# Reading a binding interface: a minibinder against cytidine deaminase

The starting design is a 73-residue minibinder that lies against cytidine deaminase from Tylenchoidea nematodes, mainly through its first helix. All structures and outcomes here are computed predictions, with no experimental check.

Target sequence: MSSTISILTEEEKKLLIEQALNAQLNSYCPYSNFAVGAAILNSDGEIFKGVNVENASYGGTICAERSAICSAISTIGSKKFCPKGLCVTTNLPYPAAPCGICRQVLAEFGDYSILLYSTKTKDLNITSISELLPMGFSKKDIDKHEQMNKE

Starting binder: GPNYEGLSPEQRLERLKDRVWSAAIELRVYIARGLSDEAIEEKREDLRYARDRLEDHLIELGYEDLSQFFDFV

Folding the sequences together gives this model.
Amino acid sequence: MSSTISILTEEEKKLLIEQALNAQLNSYCPYSNFAVGAAILNSDGEIFKGVNVENASYGGTICAERSAICSAISTIGSKKFCPKGLCVTTNLPYPAAPCGICRQVLAEFGDYSILLYSTKTKDLNITSISELLPMGFSKKDIDKHEQMNKE
Amino acid sequence: GPNYEGLSPEQRLERLKDRVWSAAIELRVYIARGLSDEAIEEKREDLRYARDRLEDHLIELGYEDLSQFFDFV
Repeated sequence: MSSTISILTEEEKKLLIEQALNAQLNSYCPYSNFAVGAAILNSDGEIFKGVNVENASYGGTICAERSAICSAISTIGSKKFCPKGLCVTTNLPYPAAPCGICRQVLAEFGDYSILLYSTKTKDLNITSISELLPMGFSKKDIDKHEQMNKE
Repeated sequence: GPNYEGLSPEQRLERLKDRVWSAAIELRVYIARGLSDEAIEEKREDLRYARDRLEDHLIELGYEDLSQFFDFV
């Protein structure tokens, strides 16, 4: 039913928000003027940052969340990457959740805390991967499908 | 009184404290990144506004010593 995820301390939440806000200032968003920052706290205490990087062509844009995952894995490798929390910052007038594609990408690496912060209202919504994607496609679904094909 | 729909006085207090904390972090980031004086001043005004609203609510609740509520990172 419920997943067991690590509880973020107040210091960890503040660090994530601060790092995501700092990253957000580096966003490349000339087409939308919609800057997004992201910060991932790994279970070993390391922080990895990302920003949206837009492209003029359809589908070339990379979201802040995926950018942060790419940075983390390219830096420490997939075996050491065990996220404990993620913060996403935007300037929308509410704490905006990741899009569906980003939720699926984030879910690849487990269930962990997600902090959604609006710089416009200064509101914070704390949620989790399992709350954002309760019936999401996962490696478990792939493994089950492969097992069925062997019969 | 009941001027804030859907929030208890305790819920409003927590929201106001969070807004002061968040405004302080935004200001710290802007200063550290060396943004323009205009941008930094806007964040100082955000913090000042958030502190004023928290202070007003604390006075409304009957607190006499407010210093404990303004110790931020």

One side of the site is a target helix. The binder's Trp21, Ile25 and Val29 rest along it, against target Lys14, Ile17, Glu18, Leu21 and Asn22. Further along, binder Arg33 hydrogen-bonds to target Asn22 and Asn26, while binder Tyr30 and Leu35 cover target Leu25.

The other side is formed by target strands carrying Tyr117, Lys122 and Asp123. Binder Glu26 and Asp46 form salt bridges with that lysine, and binder Arg19 pairs with the aspartate.

Each mutant is built from, and compared with, the best design so far, called the template. Mutations always refer to the binder.

## 1. Glu26Gln/Arg33Lys

The predicted verdict on Glu26Gln/Arg33Lys is strongly destabilizing for binding. In the template, binder Glu26 hydrogen-bonds to target Tyr117 and pairs with Lys122, while binder Arg33 bonds to target Asn22 and Asn26. Glutamine removes a charge, and lysine lacks arginine's broad, flat hydrogen-bonding group. The mutant has no reliably predicted placement, and this pair alone cannot show which mutation is responsible.

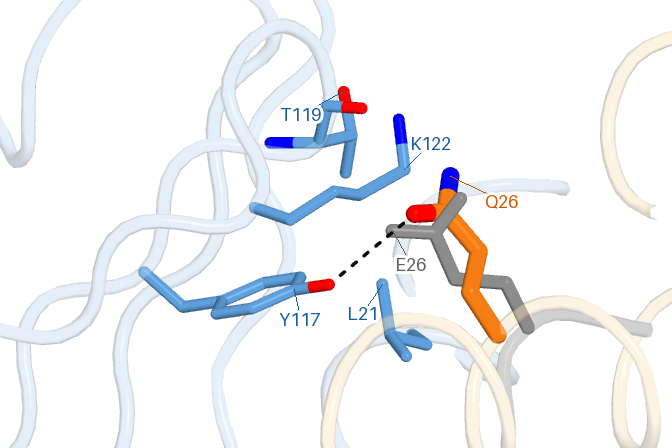
Glu26Gln near target Leu21, Tyr117, Thr119 and Lys122, with the old side chain gray, the new one orange and target residues blue. Here and below, any dashes link polar atoms that lie close in one sampled model; the discussion ignores those that don't recur across predictions.

## 2. Lys43Asn

Should Lys43Asn be adopted, the target is predicted to be held more tightly. Binder Lys43, on the second helix, sits close to target Lys122, positive against positive. Asparagine accepts a hydrogen bond from that lysine instead, probably turning repulsion into attraction. Binder Asp18 also gains contact with target Leu124, and binder Trp21 with target Lys13. This mutant becomes the template.

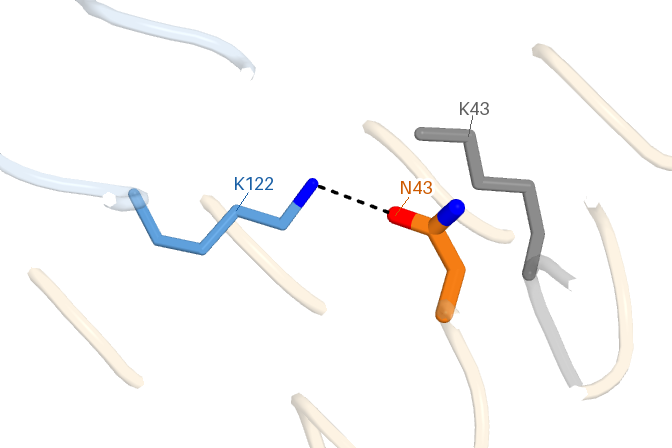
Lys43Asn beside target Lys122.

## 3. Asn3Leu/Arg19Tyr

With Asn3Leu/Arg19Tyr in place, the binder is predicted to fall far short of the template. Position 3, in the N-terminal loop, goes from no steady contact to grazing target Asp123. Tyr19 still leans on target Lys122, but loses arginine's salt bridge to Asp123 and hydrogen bond to the Thr121 backbone. Those losses are a plausible cause, though the mutations are not separated here.

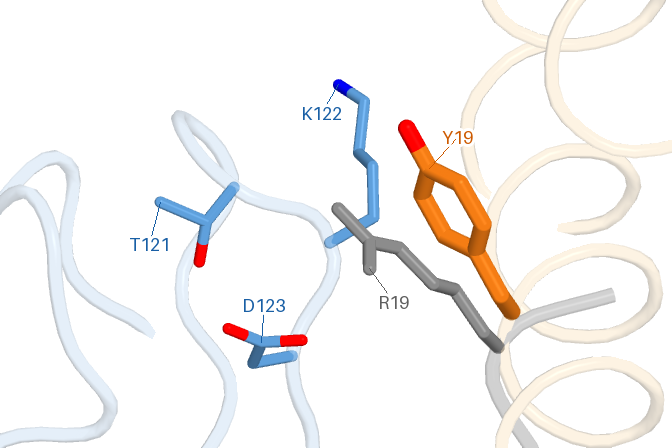
Arg19Tyr with target Thr121, Lys122 and Asp123.

## 4. Ser22Gly

Where Ser22Gly is made, predicted affinity is roughly preserved. Binder Ser22 rests against target Tyr117, and glycine hydrogen-bonds to that residue through its backbone instead. Binder Trp21 loses contact with target Lys13, Ile17 and Leu124, while binder Ile25 reaches target Ile17. The gains may offset the losses. The template keeps serine.

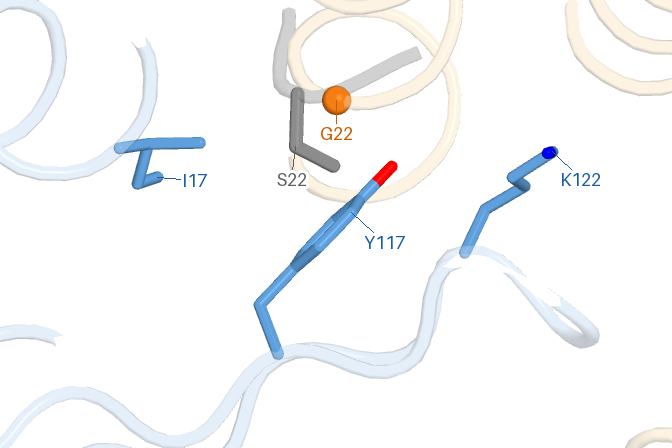
Ser22Gly with target Ile17, Tyr117 and Lys122.

## 5. Leu35Arg

Leu35Arg is computed to be severely destabilizing for binding. Binder Leu35, in the loop between the helices, makes a hydrophobic contact with target Leu25. A charged side chain is probably a poor cover for this nonpolar patch, but the mutant's position on the target is too uncertain to show what arginine does.

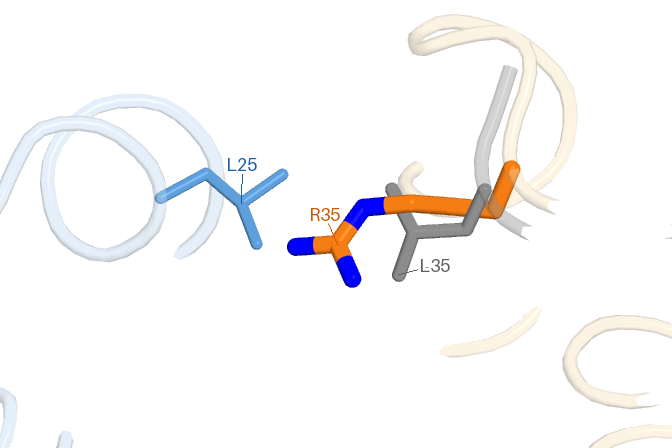
Leu35Arg, laid onto the earlier design's pose, beside target Leu25.

## 6. Tyr30Phe

Should Tyr30Phe be adopted, a much weaker hold on the target is expected. The first helix's Tyr30 lies against target Leu25, whereas phenylalanine only brushes it, and binder Val29 loses contact with target Asn22. Only a hydroxyl is removed, and it has no identified hydrogen bond to the target, so the contacts do not fully explain so large an effect.

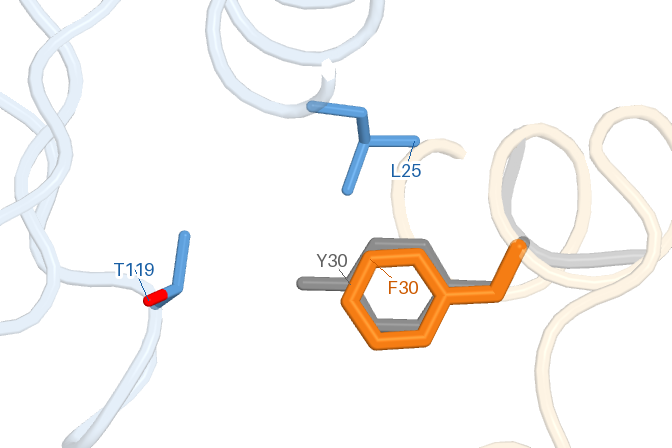
Tyr30Phe near target Leu25 and Thr119.

## 7. Asn3Phe

With Asn3Phe in place, the binder outperforms the template in the prediction. Asparagine has no steady partner, but the phenyl ring settles against target Pro95, Asp123 and Asn125. Binder Tyr4 now presses against target Asp123, and binder Ser22 hydrogen-bonds to the backbone of target Lys122. The ring seems to anchor the loop and extend the interface. Phe3 joins Asn43 in the new template.

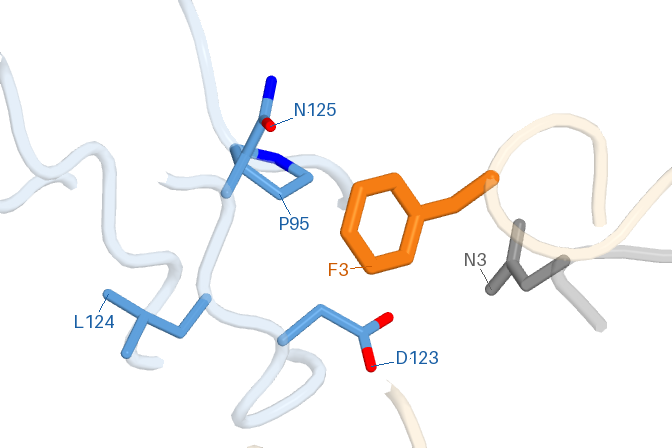
Asn3Phe with target Pro95, Asp123, Leu124 and Asn125.

## 8. Arg19Tyr/Ser22Tyr

Where Arg19Tyr/Ser22Tyr is made, modelled affinity falls. Tyr22 spreads over target Ile17, Tyr117, Lys122 and Leu124, but gives up serine's hydrogen bond to the Lys122 backbone. Tyr19 loses the salt bridge to target Asp123, and binder Tyr4 also lets go of that aspartate. The extra packing apparently does not repay the lost polar contacts.

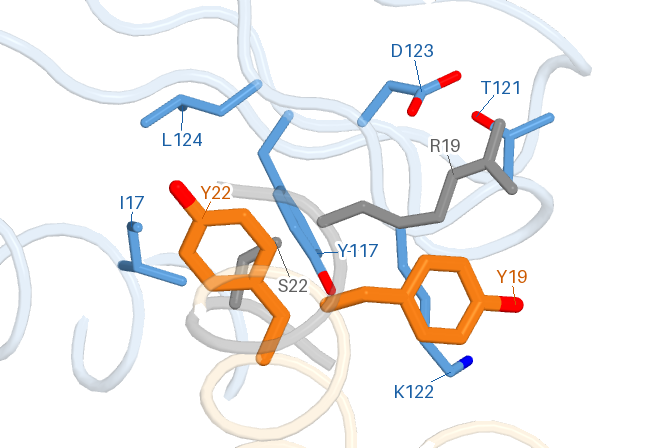
Ser22Tyr and Arg19Tyr with target Ile17, Tyr117, Lys122, Asp123 and Leu124.

## 9. Arg19Asn

The computed verdict on Arg19Asn is destabilizing for binding. Asparagine hydrogen-bonds to target Asp123 and the Lys122 backbone, but has neither arginine's salt bridge nor its packing along Lys122. Binder Ser22 loses its bond to that backbone too. The side chain may be too short to bond and pack at once.

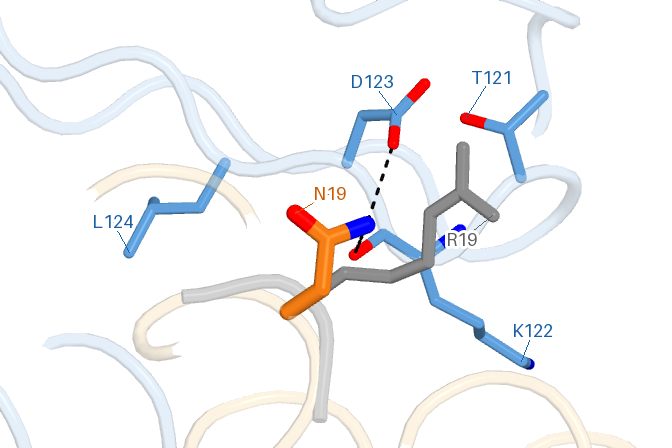
Arg19Asn with target Thr121, Lys122, Asp123 and Leu124.

## 10. Arg19Gly/Ser22Phe

Should Arg19Gly/Ser22Phe be adopted, the modelled grip becomes far weaker. Gly19 has no side chain to offer target Asp123. Phe22 reaches target Lys13, Ile17, Leu115, Tyr117 and Leu124, but loses serine's hydrogen bond. Binder Glu26 no longer rests against target Tyr117, and binder Asp18 approaches the like-charged target Glu10. The helix may be sitting differently, though neither mutation can be singled out.

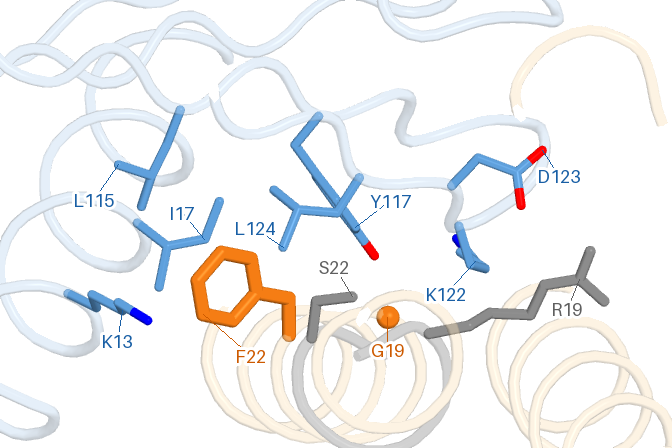
Ser22Phe and Arg19Gly with target Lys13, Ile17, Leu115, Tyr117, Asp123 and Leu124.

## 11. Asp18Ser/Arg28Gln

With Asp18Ser/Arg28Gln in place, the binder is expected to roughly match the template. Ser18 has a lighter contact with target Leu124 than aspartate does. Binder Arg28, paired with target Glu18 in the starting design, only skims target Lys14 in this template, as does glutamine. Both first-helix positions appear peripheral, and the template is unchanged.

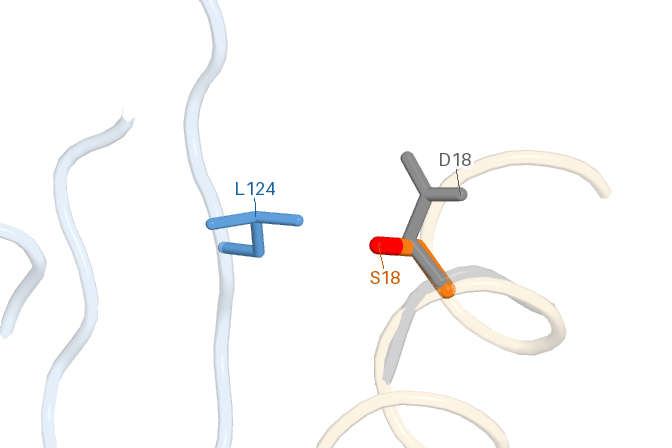
Asp18Ser beside target Leu124.

## 12. Arg19Tyr/Arg28Leu

Where Arg19Tyr/Arg28Leu is made, predicted affinity drops sharply. Leu28 loses only a marginal contact with target Lys14. Tyr19 again gives up the salt bridge to target Asp123, and binder Ser22 and Ala23 lose their contacts with target Lys122. Since the main losses cluster around position 19, tyrosine is the likelier cause.

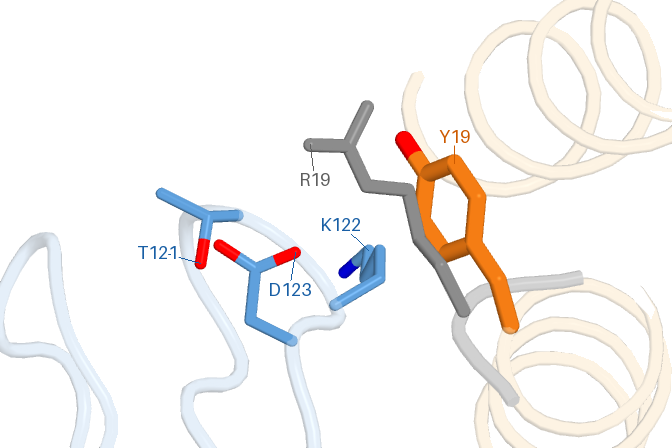
Arg19Tyr near target Thr121, Lys122 and Asp123.

## 13. Arg19Tyr

Arg19Tyr alone is predicted to be strongly destabilizing for binding. The ring keeps contact with target Lys122 but forms no bond to Asp123. Binder Tyr4 loses its packing against that aspartate, and binder Asp18 nears target Glu10. This mutation is therefore enough for a large loss. Mutant 8 has the same template and loses less, suggesting that Tyr22 partly compensates there.

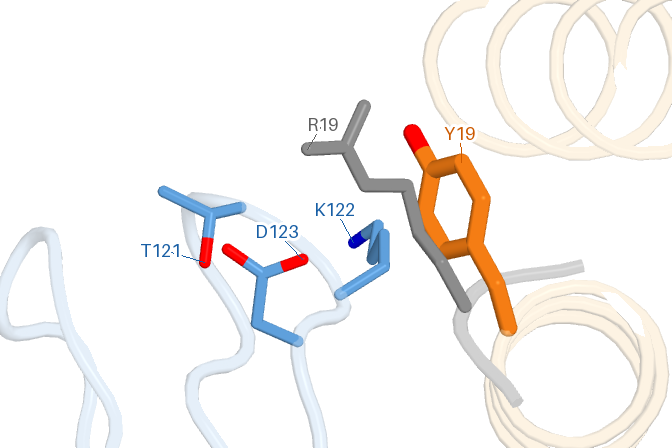
Arg19Tyr alongside target Thr121, Lys122 and Asp123.

## 14. Glu26Arg/Asp46Pro

Should Glu26Arg/Asp46Pro be adopted, the target is expected to be held far more weakly. Both salt bridges to target Lys122 disappear. Arg26 keeps the hydrogen bond to target Tyr117 but brings a positive charge beside the lysine. Pro46 still touches that lysine, but proline cannot donate the backbone hydrogen bond a helix normally uses. Repulsion, distortion of the second helix, or both could be responsible.

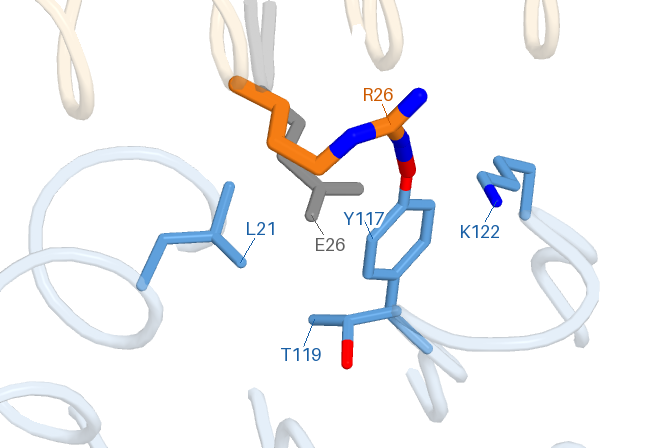
Glu26Arg with target Leu21, Tyr117, Thr119 and Lys122.

## 15. Glu26Gln/Asp46Thr

With Glu26Gln/Asp46Thr in place, the binder is modelled as about level with the template. The same salt bridges disappear, yet both new residues stay against target Lys122. Gln26 keeps the bond to target Tyr117 and adds one to the Thr119 backbone, perhaps offsetting the loss. This suggests that mutant 14 suffers from more than missing negative charge, and casts suspicion on Arg33Lys in mutant 1, although that template differs. Neither mutation is carried forward here.

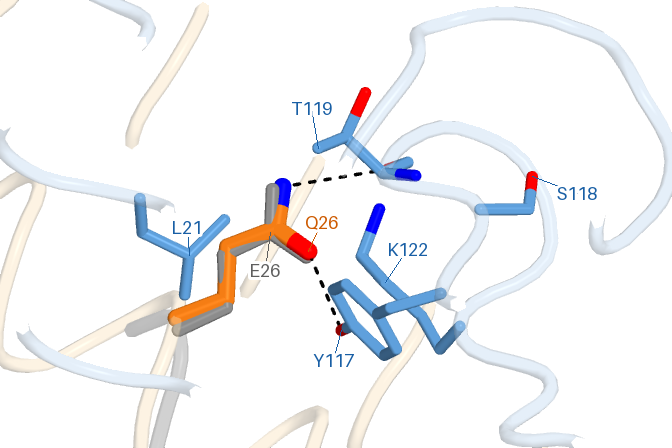
Glu26Gln with target Leu21, Tyr117, Ser118, Thr119 and Lys122.

## 16. Ser22Asn/Ala23Pro

Where Ser22Asn/Ala23Pro is made, computed affinity falls steeply. Locally, little changes: Asn22 keeps serine's contacts with target Tyr117 and the Lys122 backbone, and Pro23 touches Lys122 as alanine does. However, binder Phe3 comes away from target Pro95, Asp123 and Asn125. Proline may bend the first helix and displace the loop, though its effect is not isolated.

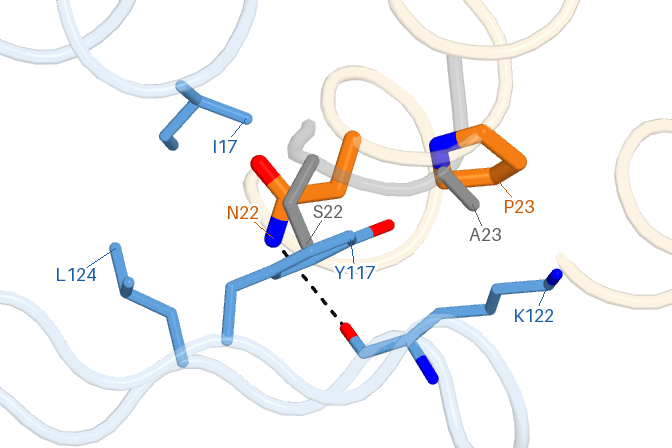
Ser22Asn and Ala23Pro with target Ile17, Tyr117, Lys122 and Leu124.

## 17. Arg19Gln

The predicted verdict on Arg19Gln is roughly neutral for binding. Glutamine replaces the salt bridge to target Asp123 with a hydrogen bond, bonds to the Thr121 backbone, and still lies along Lys122, although binder Ser22 loses its bond there. Set beside asparagine and tyrosine, this suggests that a long, flexible hydrogen-bond donor matters more than charge. The template keeps arginine.

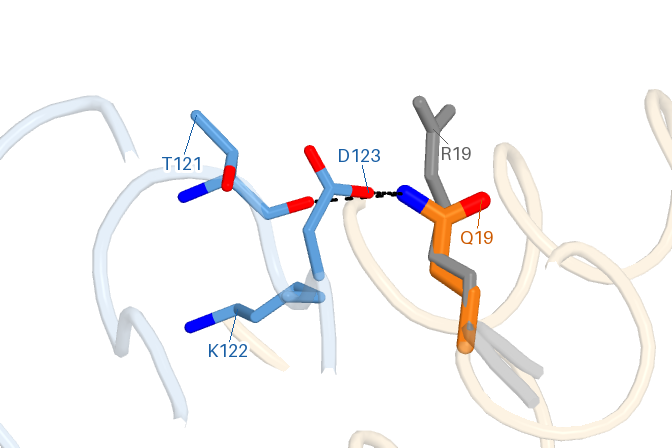
Arg19Gln with target Thr121, Lys122 and Asp123.

## 18. Phe3Trp

Should Phe3Trp be adopted, the target is predicted to be held about as tightly. Tryptophan covers the same target residues as phenylalanine: Pro95, Asp123 and Asn125. The patch seems to accept either aromatic group without rewarding the larger, and phenylalanine stays.

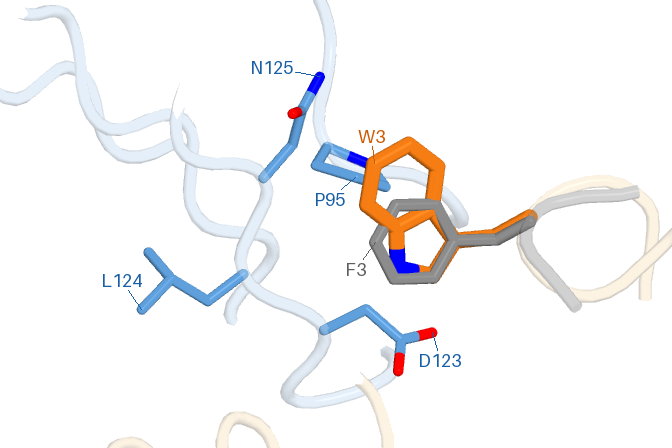
Phe3Trp with target Pro95, Asp123, Leu124 and Asn125.

## 19. Trp21Phe/Glu26Gln

With Trp21Phe/Glu26Gln in place, the binder is predicted to outperform the template. Phe21 keeps tryptophan's contacts with target Lys13, Lys14 and Ile17, but no longer reaches Leu124. Gln26 retains its packing and its bond to target Tyr117, trading the Lys122 salt bridge for a bond to the Thr119 backbone. The smaller ring may fit better, or the new bond may help; neither mutation is tested alone. Both are carried forward.

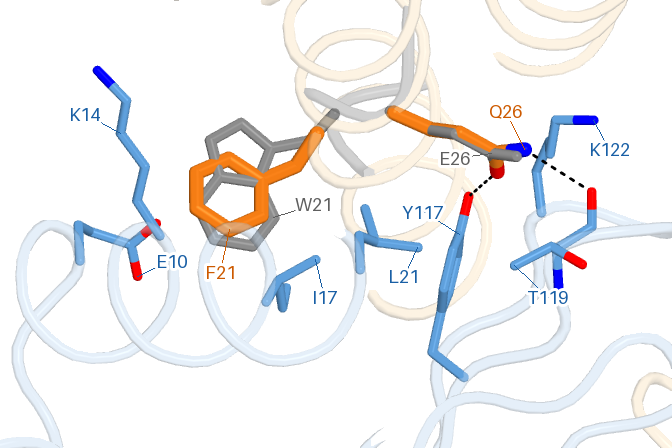
Glu26Gln and Trp21Phe with target Lys14, Ile17, Leu21, Tyr117, Thr119 and Lys122.

## What this target asks of a binder

The best design overall is mutant 19, which carries Asn3Phe/Trp21Phe/Glu26Gln/Lys43Asn. It is predicted to bind far better than the starting design, with a confidently modelled interface.

Final binder: GPFYEGLSPEQRLERLKDRVFSAAIQLRVYIARGLSDEAIEENREDLRYARDRLEDHLIELGYEDLSQFFDFV

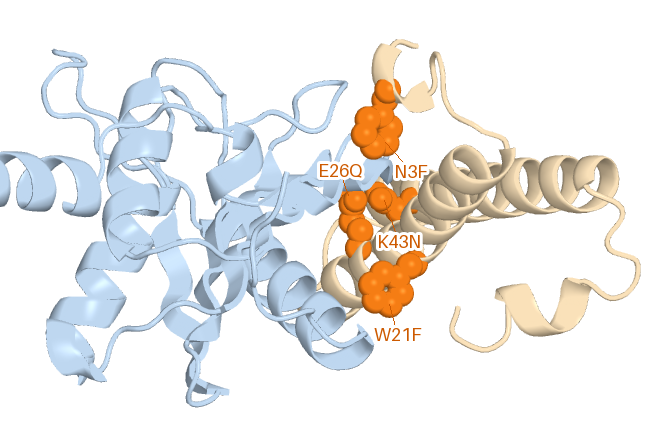
The whole final complex, with the target pale blue, the binder pale orange and side chains that differ from the start as orange spheres.

Along the target helix, the predictions favor nonpolar cover: an aromatic ring at binder position 21 near target Ile17, and binder Tyr30 and Leu35 over target Leu25. Binder Arg33, bonded to target Asn22 and Asn26, looks worth keeping, though it is never changed alone. Binder positions 18 and 28 tolerate the neutral polar pair tried.

Along the target strands, they favor a long donor, arginine or glutamine, at binder position 19 for target Asp123, and a small residue at 22. Glutamine or glutamate at binder position 26 engages target Tyr117, and asparagine at 43 suits target Lys122. Phenylalanine or tryptophan at binder position 3 extends the interface to target Pro95.

The predictions argue against tyrosine or a short side chain at binder position 19, phenylalanine at 30, arginine at 35, and positive charge beside target Lys122. Proline in either helix is also best avoided, although that evidence comes only from double mutants.